The target is an outer membrane protein from Mucilaginibacter that contains a beta-barrel domain. The binding site lies mostly on its loops, with a few residues on the strands.

Target sequence: MKKLIIIMLAMAGLHANAQTARTSVSAGFELGLPSQSAYKTGVGAALKAETRISGPVAISVTGGISSFGQKVLPTQNAVDLPAVKFIPLKAGARYYSGNFFLEGEAGAAIKTNYDKNTLFAFSIGPGFFIPFDESKQGIEFGIRYENWGNQVKQTGIRIAYRIGW

The starting design is a helical minibinder of 90 residues: DIREYIKDLKQQEIIIREYVKELIKEKNNEEIREELEELLDEIDEIIDEMEEAADEIDENGDDEEYFMEILHLKQLFYYYRYLVVKKLQQ

Backbone model:
């Protein structure tokens, strides 16, 4: 067991020498798994731009759209409410270790229907980038906790196409 | 504050009822009048349910389930407000 762990750490060290592009743009599909029982699974899309500013550290901006279906509550005569919709707009930072990263984001989620409000948004979670061969293009995956004004608490899953320079 | 939210929605309902009263005088369609009264009655029920949820919070303490219930009732209020406005434009 200990020898296998040492081998894995050595191989992670070899991957830590690989460097992603300095600047990248990605577009992707977003899946939201809300913790609140009132919501159905959310779906969305997001654009992200990032640039490395110092060593393993990058900054990012993200904008997107998101929609959550709502479950019918028994106490409301089974009224079928339209989906609740948001526009998240966030800035963040990423810390890279090879193709793996940890990202934190903060910003706003603009609720576009019902009471129409701007909610504070934050997120944190890991991700990884899978390059196509040695190109600076590839697929990015991410899983994060995301909170929008305590109205939406979710596990967000991102799969995105990424183009780097 | 939940009680402040309910107070705000009651004030909005008062304004909506006055607006409906003025515009209904100009409309000679009994079906539209009946539908508007039904929608306003649903708004009253939503507010009553919110007060019941707030009373339960006062008795049993706040939790996520009550917060989400009040959030959902608030969304339902705004949906019915939209329906009232839409019906008035007919």
């Amino acid at each position: 067991m200990k020898k296998l762990i040492i081998i894995m750490l050595a191989m992670a060290g070899l991957h830590a020498n690989a460097q992603t592009a300095r600047t990248s743009v990605s577009a992707g599909f977003e899946l939201g798994l809300p913790s609140q029982s009132a919501y159905k699974t959310g779906v969305g899309a997001a654009l992200k731009a990032e640039t490395r500013i110092s060593g393993p550290v990058a900054i990012s901006v993200t904008g997107g759209i998101s929609s959550f279906g709502q479950k019918v509550l028994p106490t409301q005569n089974a009224v079928d409410l339209p989906a609740v919709k948001f526009i998240p707009l966030k800035a963040g930072a990423r810390y890279y270790s090879g193709n793996f990263f940890l990202e934190g984001e903060a910003g706003a989620a603009i609720k576009t229907n019902y009471d129409k409000n701007t909610l504070f948004a934050f997120s944190i979670g890991p991700g990884f980038f899978i390059p196509f061969d040695e190109s600076k293009q590839g697929i990015e995956f991410g899983i994060r906790y995301e909170n929008w004004g305590n109205q939406v608490k979710q596990t967000g899953i991102r799969i995105a196409y990424r183009i780097g320079w | 504050d939940i009680r402040e939210y309910i107070k705000d929605l009651k004030q909005q309902e008062i304004i909506i009822r006055e607006y409906v009263k003025e515009l209904i005088k100009e409309k000679n369609n009994e079906e539209i009048r009946e539908e508007l009264e039904e929608l306003l009655d649903e708004i009253d029920e939503i507010i009553d349910e919110m007060e019941e949820a707030a009373d339960e919070i006062d008795e049993n303490g706040d939790d996520e389930e009550y917060f989400m219930e009040i959030l959902h009732l608030k969304q339902l209020f705004y949906y019915y407000r939209y329906l009232v406005v839409k019906k008035l434009q007919q």

Its third helix forms the initial interface, touching target loop residues such as Tyr39, Gln70, Leu81 and Tyr114, and the strand residues Gln151 and Lys153. Nothing here was tested at the bench: all structures and binding effects are computed. Each candidate is compared with the baseline, the best design up to that point.

## Candidate 1: L73K

With L73K, predicted binding is essentially unchanged, and the baseline stays. The binder's Leu73, on helix 3, rests against the target's Gln76, which lysine only grazes. The binder's Phe67 also loses contact with the target's Asn150. Neither contact appears to matter much.

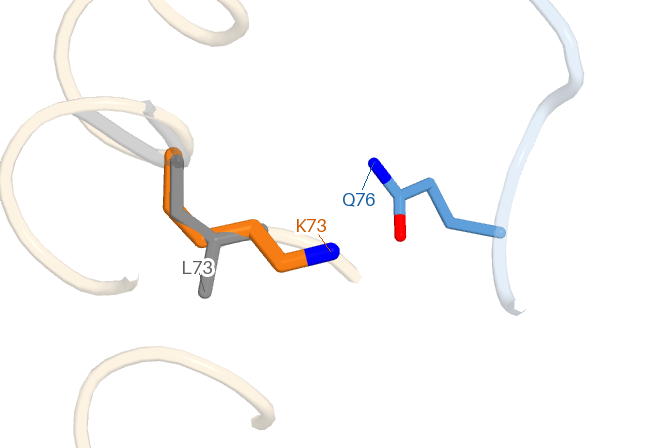
L73K beside the target's Gln76, with the old side chain in gray, the new one in orange and the target in blue. Here and below, any dashes link polar atoms that lie close in one sampled model; some don't hold up in repeat predictions, and the text doesn't count them.

## Candidate 2: K74I

K74I is expected to make a stronger binder and becomes the baseline. The binder's Lys74, on helix 3, forms a salt bridge with the target's Asp115, whereas isoleucine makes no consistent contact, so the contacts do not explain the gain. Exposed salt bridges often contribute little, because water competes for both charges.

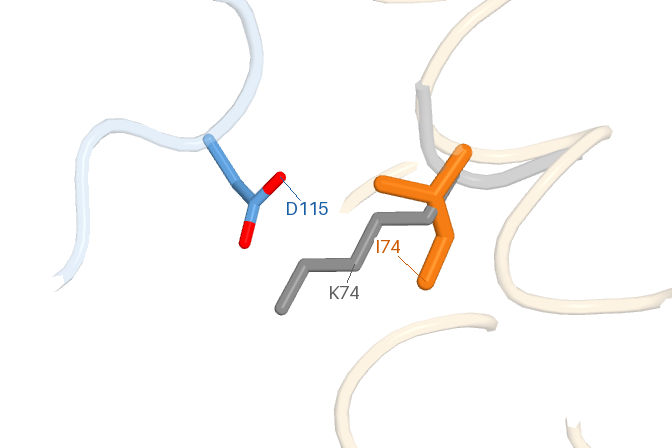
K74I near the target's Asp115.

## Candidate 3: H72L

A much weaker binder is expected from H72L, which is discarded. In the baseline, His72 on helix 3 lies against the target's Ala38; with leucine, no reliable binding arrangement emerges. The site may need the flat shape or hydrogen-bonding ability of histidine's ring.

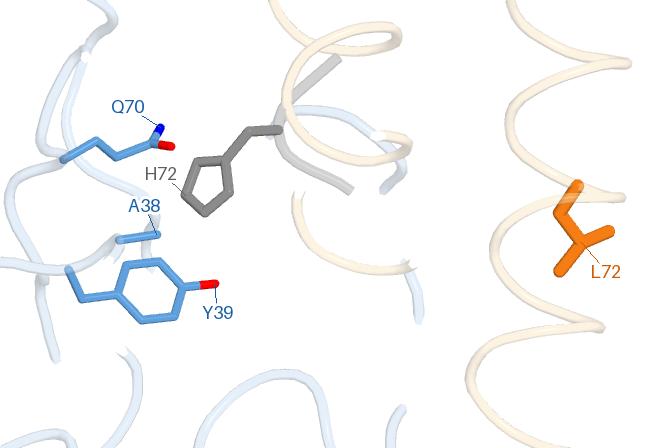
H72L overlaid on the baseline pose, with the target's Ala38, Tyr39 and Gln70.

## Candidate 4: K10L, D58N and F67Y

Together, K10L, D58N and F67Y are expected to bind about as well as the baseline, and are not kept. On helix 1, leucine reaches the target's Thr75 and Gln76, where Lys10 had no lasting contact. On helix 2, Asp58 hydrogen-bonds to the target's Asn150, but asparagine merely brushes Gly149 and Asn150. Either aromatic ring at binder position 67 lies against the target's Gln151. Gains and losses may cancel.

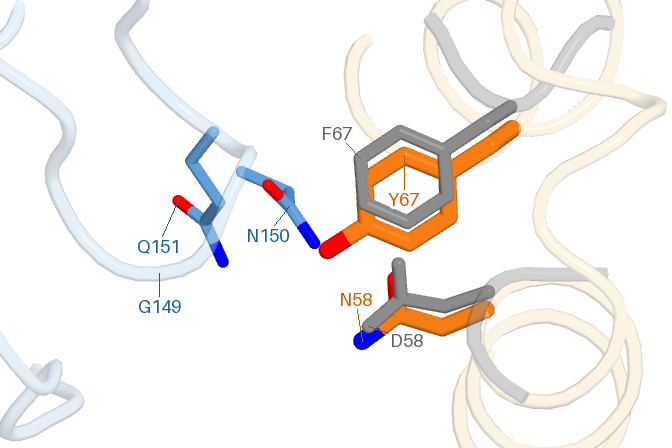
F67Y and D58N with the target's Gly149, Asn150 and Gln151.

## Candidate 5: Q75H

Q75H is expected to be a far weaker binder, so the baseline stands. The binder's Gln75, on helix 3, hydrogen-bonds to the target's Gln70 and Lys111 and packs against Tyr114. The histidine variant cannot be placed with confidence. Histidine can also form hydrogen bonds, but its stiffer side chain may depend more on its surroundings to align them.

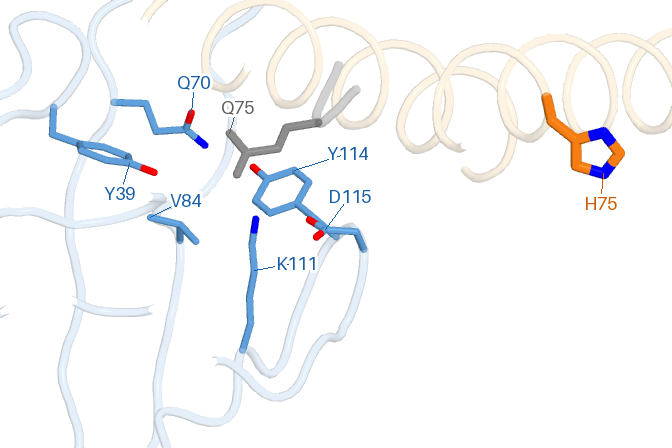
Q75H overlaid on the baseline pose, among target residues including Gln70, Lys111 and Tyr114.

## Candidate 6: Q75W

Q75W also gives what is expected to be a much weaker binder, and is dropped. No dependable complex is predicted. Tryptophan is bulky and lacks glutamine's accepting oxygen, so it probably cannot reproduce the bonds to the target's Gln70 and Lys111.

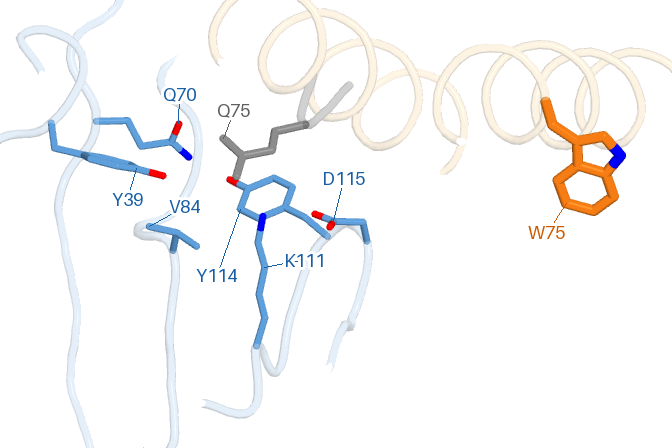
Q75W overlaid on the baseline pose, near the target's Gln70, Lys111 and Tyr114.

## Candidate 7: E13H

For E13H, the expectation is a far weaker binder, and glutamate is retained. The binder's Glu13, on helix 1, has no persistent target contact in this baseline, yet replacing it leaves the binding arrangement uncertain. The contacts offer no explanation.

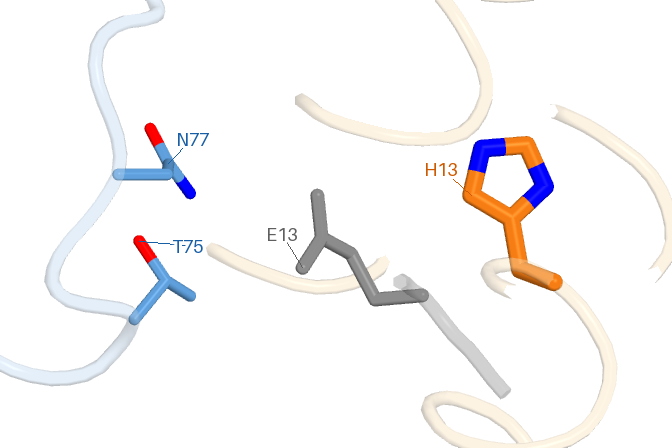
E13H overlaid on the baseline pose, with the target's Thr75 and Asn77.

## Candidate 8: E69M, L71F and Y80Q

The combination of E69M, L71F and Y80Q is expected to be much weaker and is set aside. All three lie on helix 3. Glu69 has no stable target contact, Tyr80 skims the target's Val79, and Leu71 packs against its Gln151. The variant has no trustworthy pose. Phenylalanine might crowd Gln151, but no single mutation can be blamed.

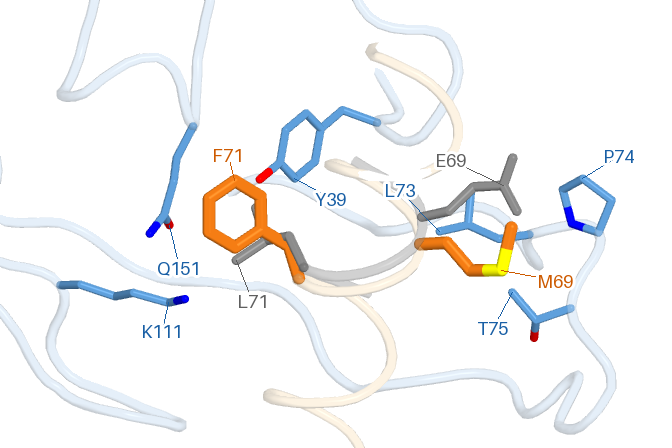
L71F and E69M with target residues including Tyr39, Leu73 and Gln151.

## Candidate 9: M68S

M68S is expected to be a substantially weaker binder and goes no further. The binder's Met68, on helix 3, packs against the target's Gln36 and Tyr39, while the short, polar serine only grazes Ser37 and Ala38. The binder shifts, and its Gln75 loses the hydrogen bonds to the target's Gln70 and Lys111. Methionine's long nonpolar side chain thus seems to help seat the whole helix.

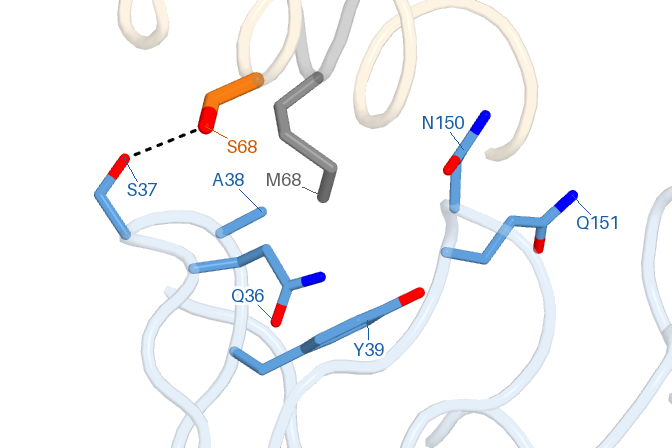
M68S with target residues including Gln36, Ser37, Ala38 and Tyr39.

## Candidate 10: E13A, M68A and Q75H

Combining E13A, M68A and Q75H is expected to yield a far weaker binder, leaving the baseline in place. No convincing pose is found. Alanine is probably too short to replace Met68 against the target's Gln36 and Tyr39, but changes at binder positions 13 and 75 have also failed alone, so the cause is unresolved.

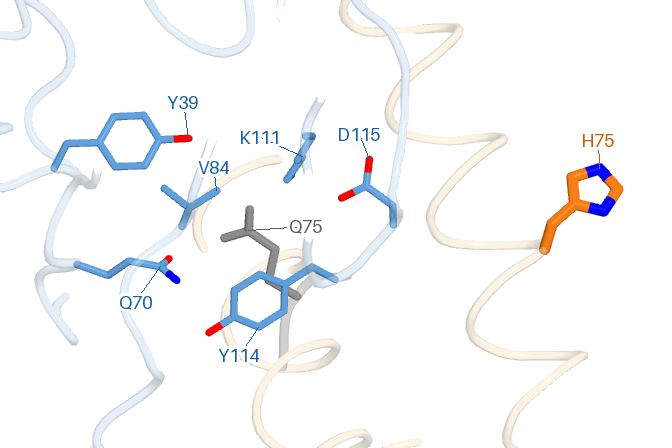
Q75H from this combination, overlaid on the baseline pose near the target's Gln70, Lys111 and Tyr114.

## Candidate 11: N28L, F67Y and Q75H

With N28L, F67Y and Q75H, the design is expected to be a stronger binder, and all three enter the baseline. Binder position 28 lies in a loop and has no regular target contact before or after. Tyr67 keeps phenylalanine's contact with the target's Gln151. His75 preserves glutamine's hydrogen bonds to the target's Gln70 and Lys111 and its contact with Tyr114, and adds packing against Gln70. The binder's Ile74 now touches the target's Asp115.

Since Q75H alone was strongly unfavorable, its effect appears to depend on one or both companions. The contacts do not show how, and the credit belongs to the set.

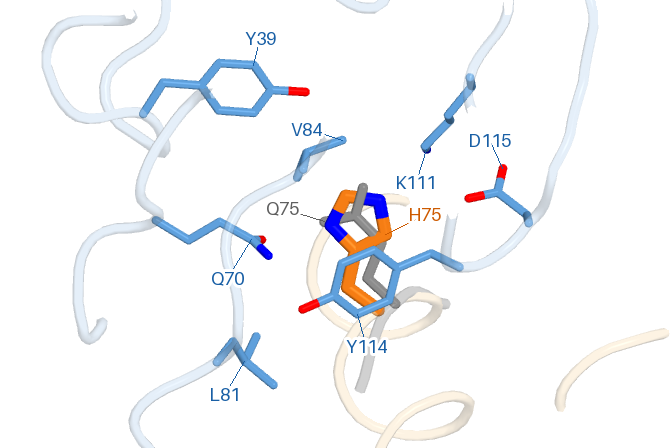
Q75H from this combination, among target residues including Gln70, Val84, Lys111 and Tyr114.

## Candidate 12: L76A

A stronger binder is expected from L76A, which is carried forward. The binder's Leu76, on helix 3, touches the target's Val79 and Leu81; alanine keeps only Leu81. New contacts appear elsewhere: the binder's Glu13 meets the target's Leu73, its Arg17 hydrogen-bonds to the target's Thr75, and its His72 bonds to the backbone of the target's Lys71. The smaller side chain plausibly lets this target loop settle closer to helices 1 and 3.

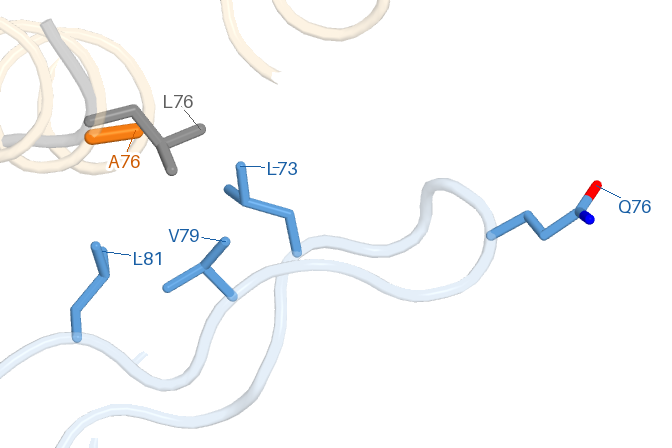
L76A with the target's Leu73, Gln76, Val79 and Leu81.

## Candidate 13: R17W

R17W is expected to be a much weaker binder and is rejected. The binder's Arg17, on helix 1, hydrogen-bonds to the target's Thr75 and the backbone of Gln76 and Asn77, and rests on Val79. With tryptophan, the complex cannot be modelled reliably. An indole ring probably cannot match arginine's reach and multiple hydrogen-bond donors.

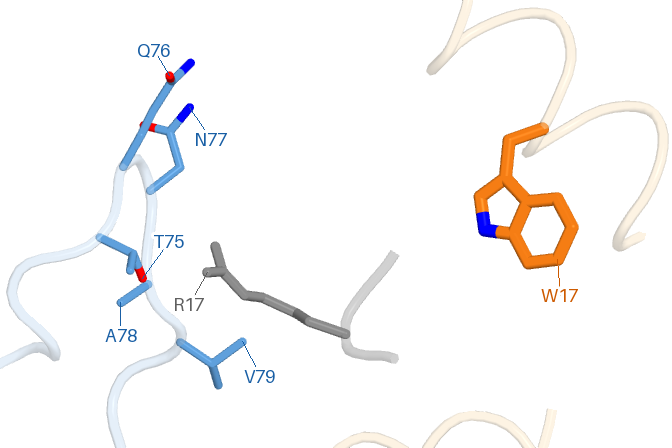
R17W overlaid on the baseline pose, beside the target loop from Thr75 to Val79.

## Candidate 14: E13L

E13L is expected to give a weaker binder, so Glu13 stays. This glutamate now lies against the target's Leu73, a contact that leucine loses as the binder shifts. The binder's Arg17 lets go of the target's Thr75 and Val79, and its Asp58 loses the bond to the target's Asn150. New contacts with the target's Ala38, Thr75 and Gln76 apparently do not compensate. Glu13 may help orient Arg17, one helical turn away, though that alone would not explain the earlier E13H result.

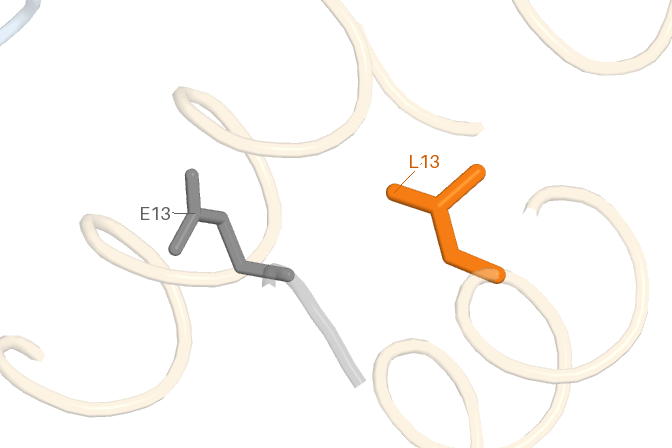
E13L with the baseline binder overlaid on the new pose, and no target residue near enough to draw.

## Candidate 15: E64K, H75Q and Y78L

A far weaker binder is expected when E64K, H75Q and Y78L are combined, and none is adopted. The pose becomes uncertain. On helix 3, Glu64 hydrogen-bonds to the target's Gln36 and forms a salt bridge with Lys153, which lysine would likely repel. The binder's His75 packs among the target's Gln70, Val84, Lys111 and Tyr114, and its Tyr78 covers Tyr114 and Asp115. Losing both rings may also hurt, but the effects cannot be separated.

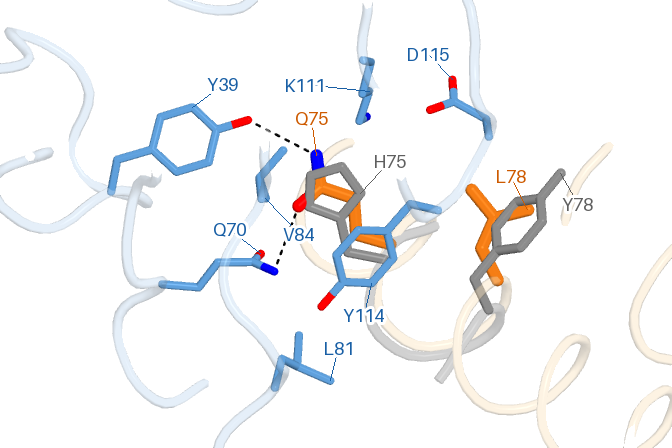
H75Q and Y78L with target residues including Gln70, Lys111, Tyr114 and Asp115.

## Candidate 16: K10L, Y19E and L71I

The candidate with K10L, Y19E and L71I is expected to be a much weaker binder, and the baseline holds. Binder positions 10 and 19, on helix 1, make no lasting target contact before or after. Isoleucine loses Leu71's contact with the target's Gln151, the binder moves, and its Glu13 and Arg17 lose contacts with the target's Leu73, Thr75 and Val79. Isoleucine's different branching may fit poorly, although Y19E could also disturb the binder's fold.

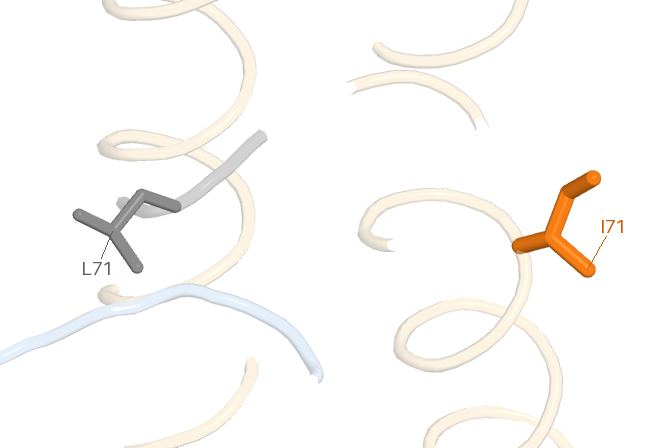
L71I with the baseline binder overlaid on the new pose, and no target residue close enough to show.

## What the predictions favor

Candidate 12 is the best design, carrying N28L, F67Y, K74I, Q75H and L76A. Its interface is modelled with confidence, and it is expected to be a far stronger binder than the starting design.

Final sequence: DIREYIKDLKQQEIIIREYVKELIKEKLNEEIREELEELLDEIDEIIDEMEEAADEIDENGDDEEYYMEILHLIHAFYYYRYLVVKKLQQ

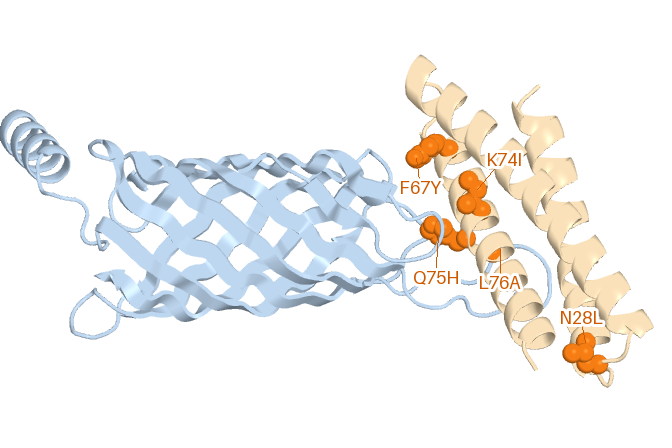
The final complex, with the target in pale blue, the binder in pale orange and the side chains changed from the start as orange spheres.

The predictions favor an interface carried by helix 3. Single mutations support a long nonpolar residue at binder position 68, against the target's Gln36 and Tyr39, and histidine at 72, beside the target's Ala38 and Lys71. Position 75 suits a residue that hydrogen-bonds to the target's Gln70 and Lys111: glutamine, or histidine when accompanied by N28L and F67Y. Alanine is preferred to leucine at 76, and isoleucine to lysine at 74. On helix 1, Glu13 and Arg17 are favored against the target loop from Leu73 to Val79.

The binder's Glu64, Leu71 and Tyr78 also look worth keeping, although they were changed only in combinations. The predictions argue against tryptophan at binder positions 17 or 75, leucine at 72, a small residue at 68, and replacing Glu13.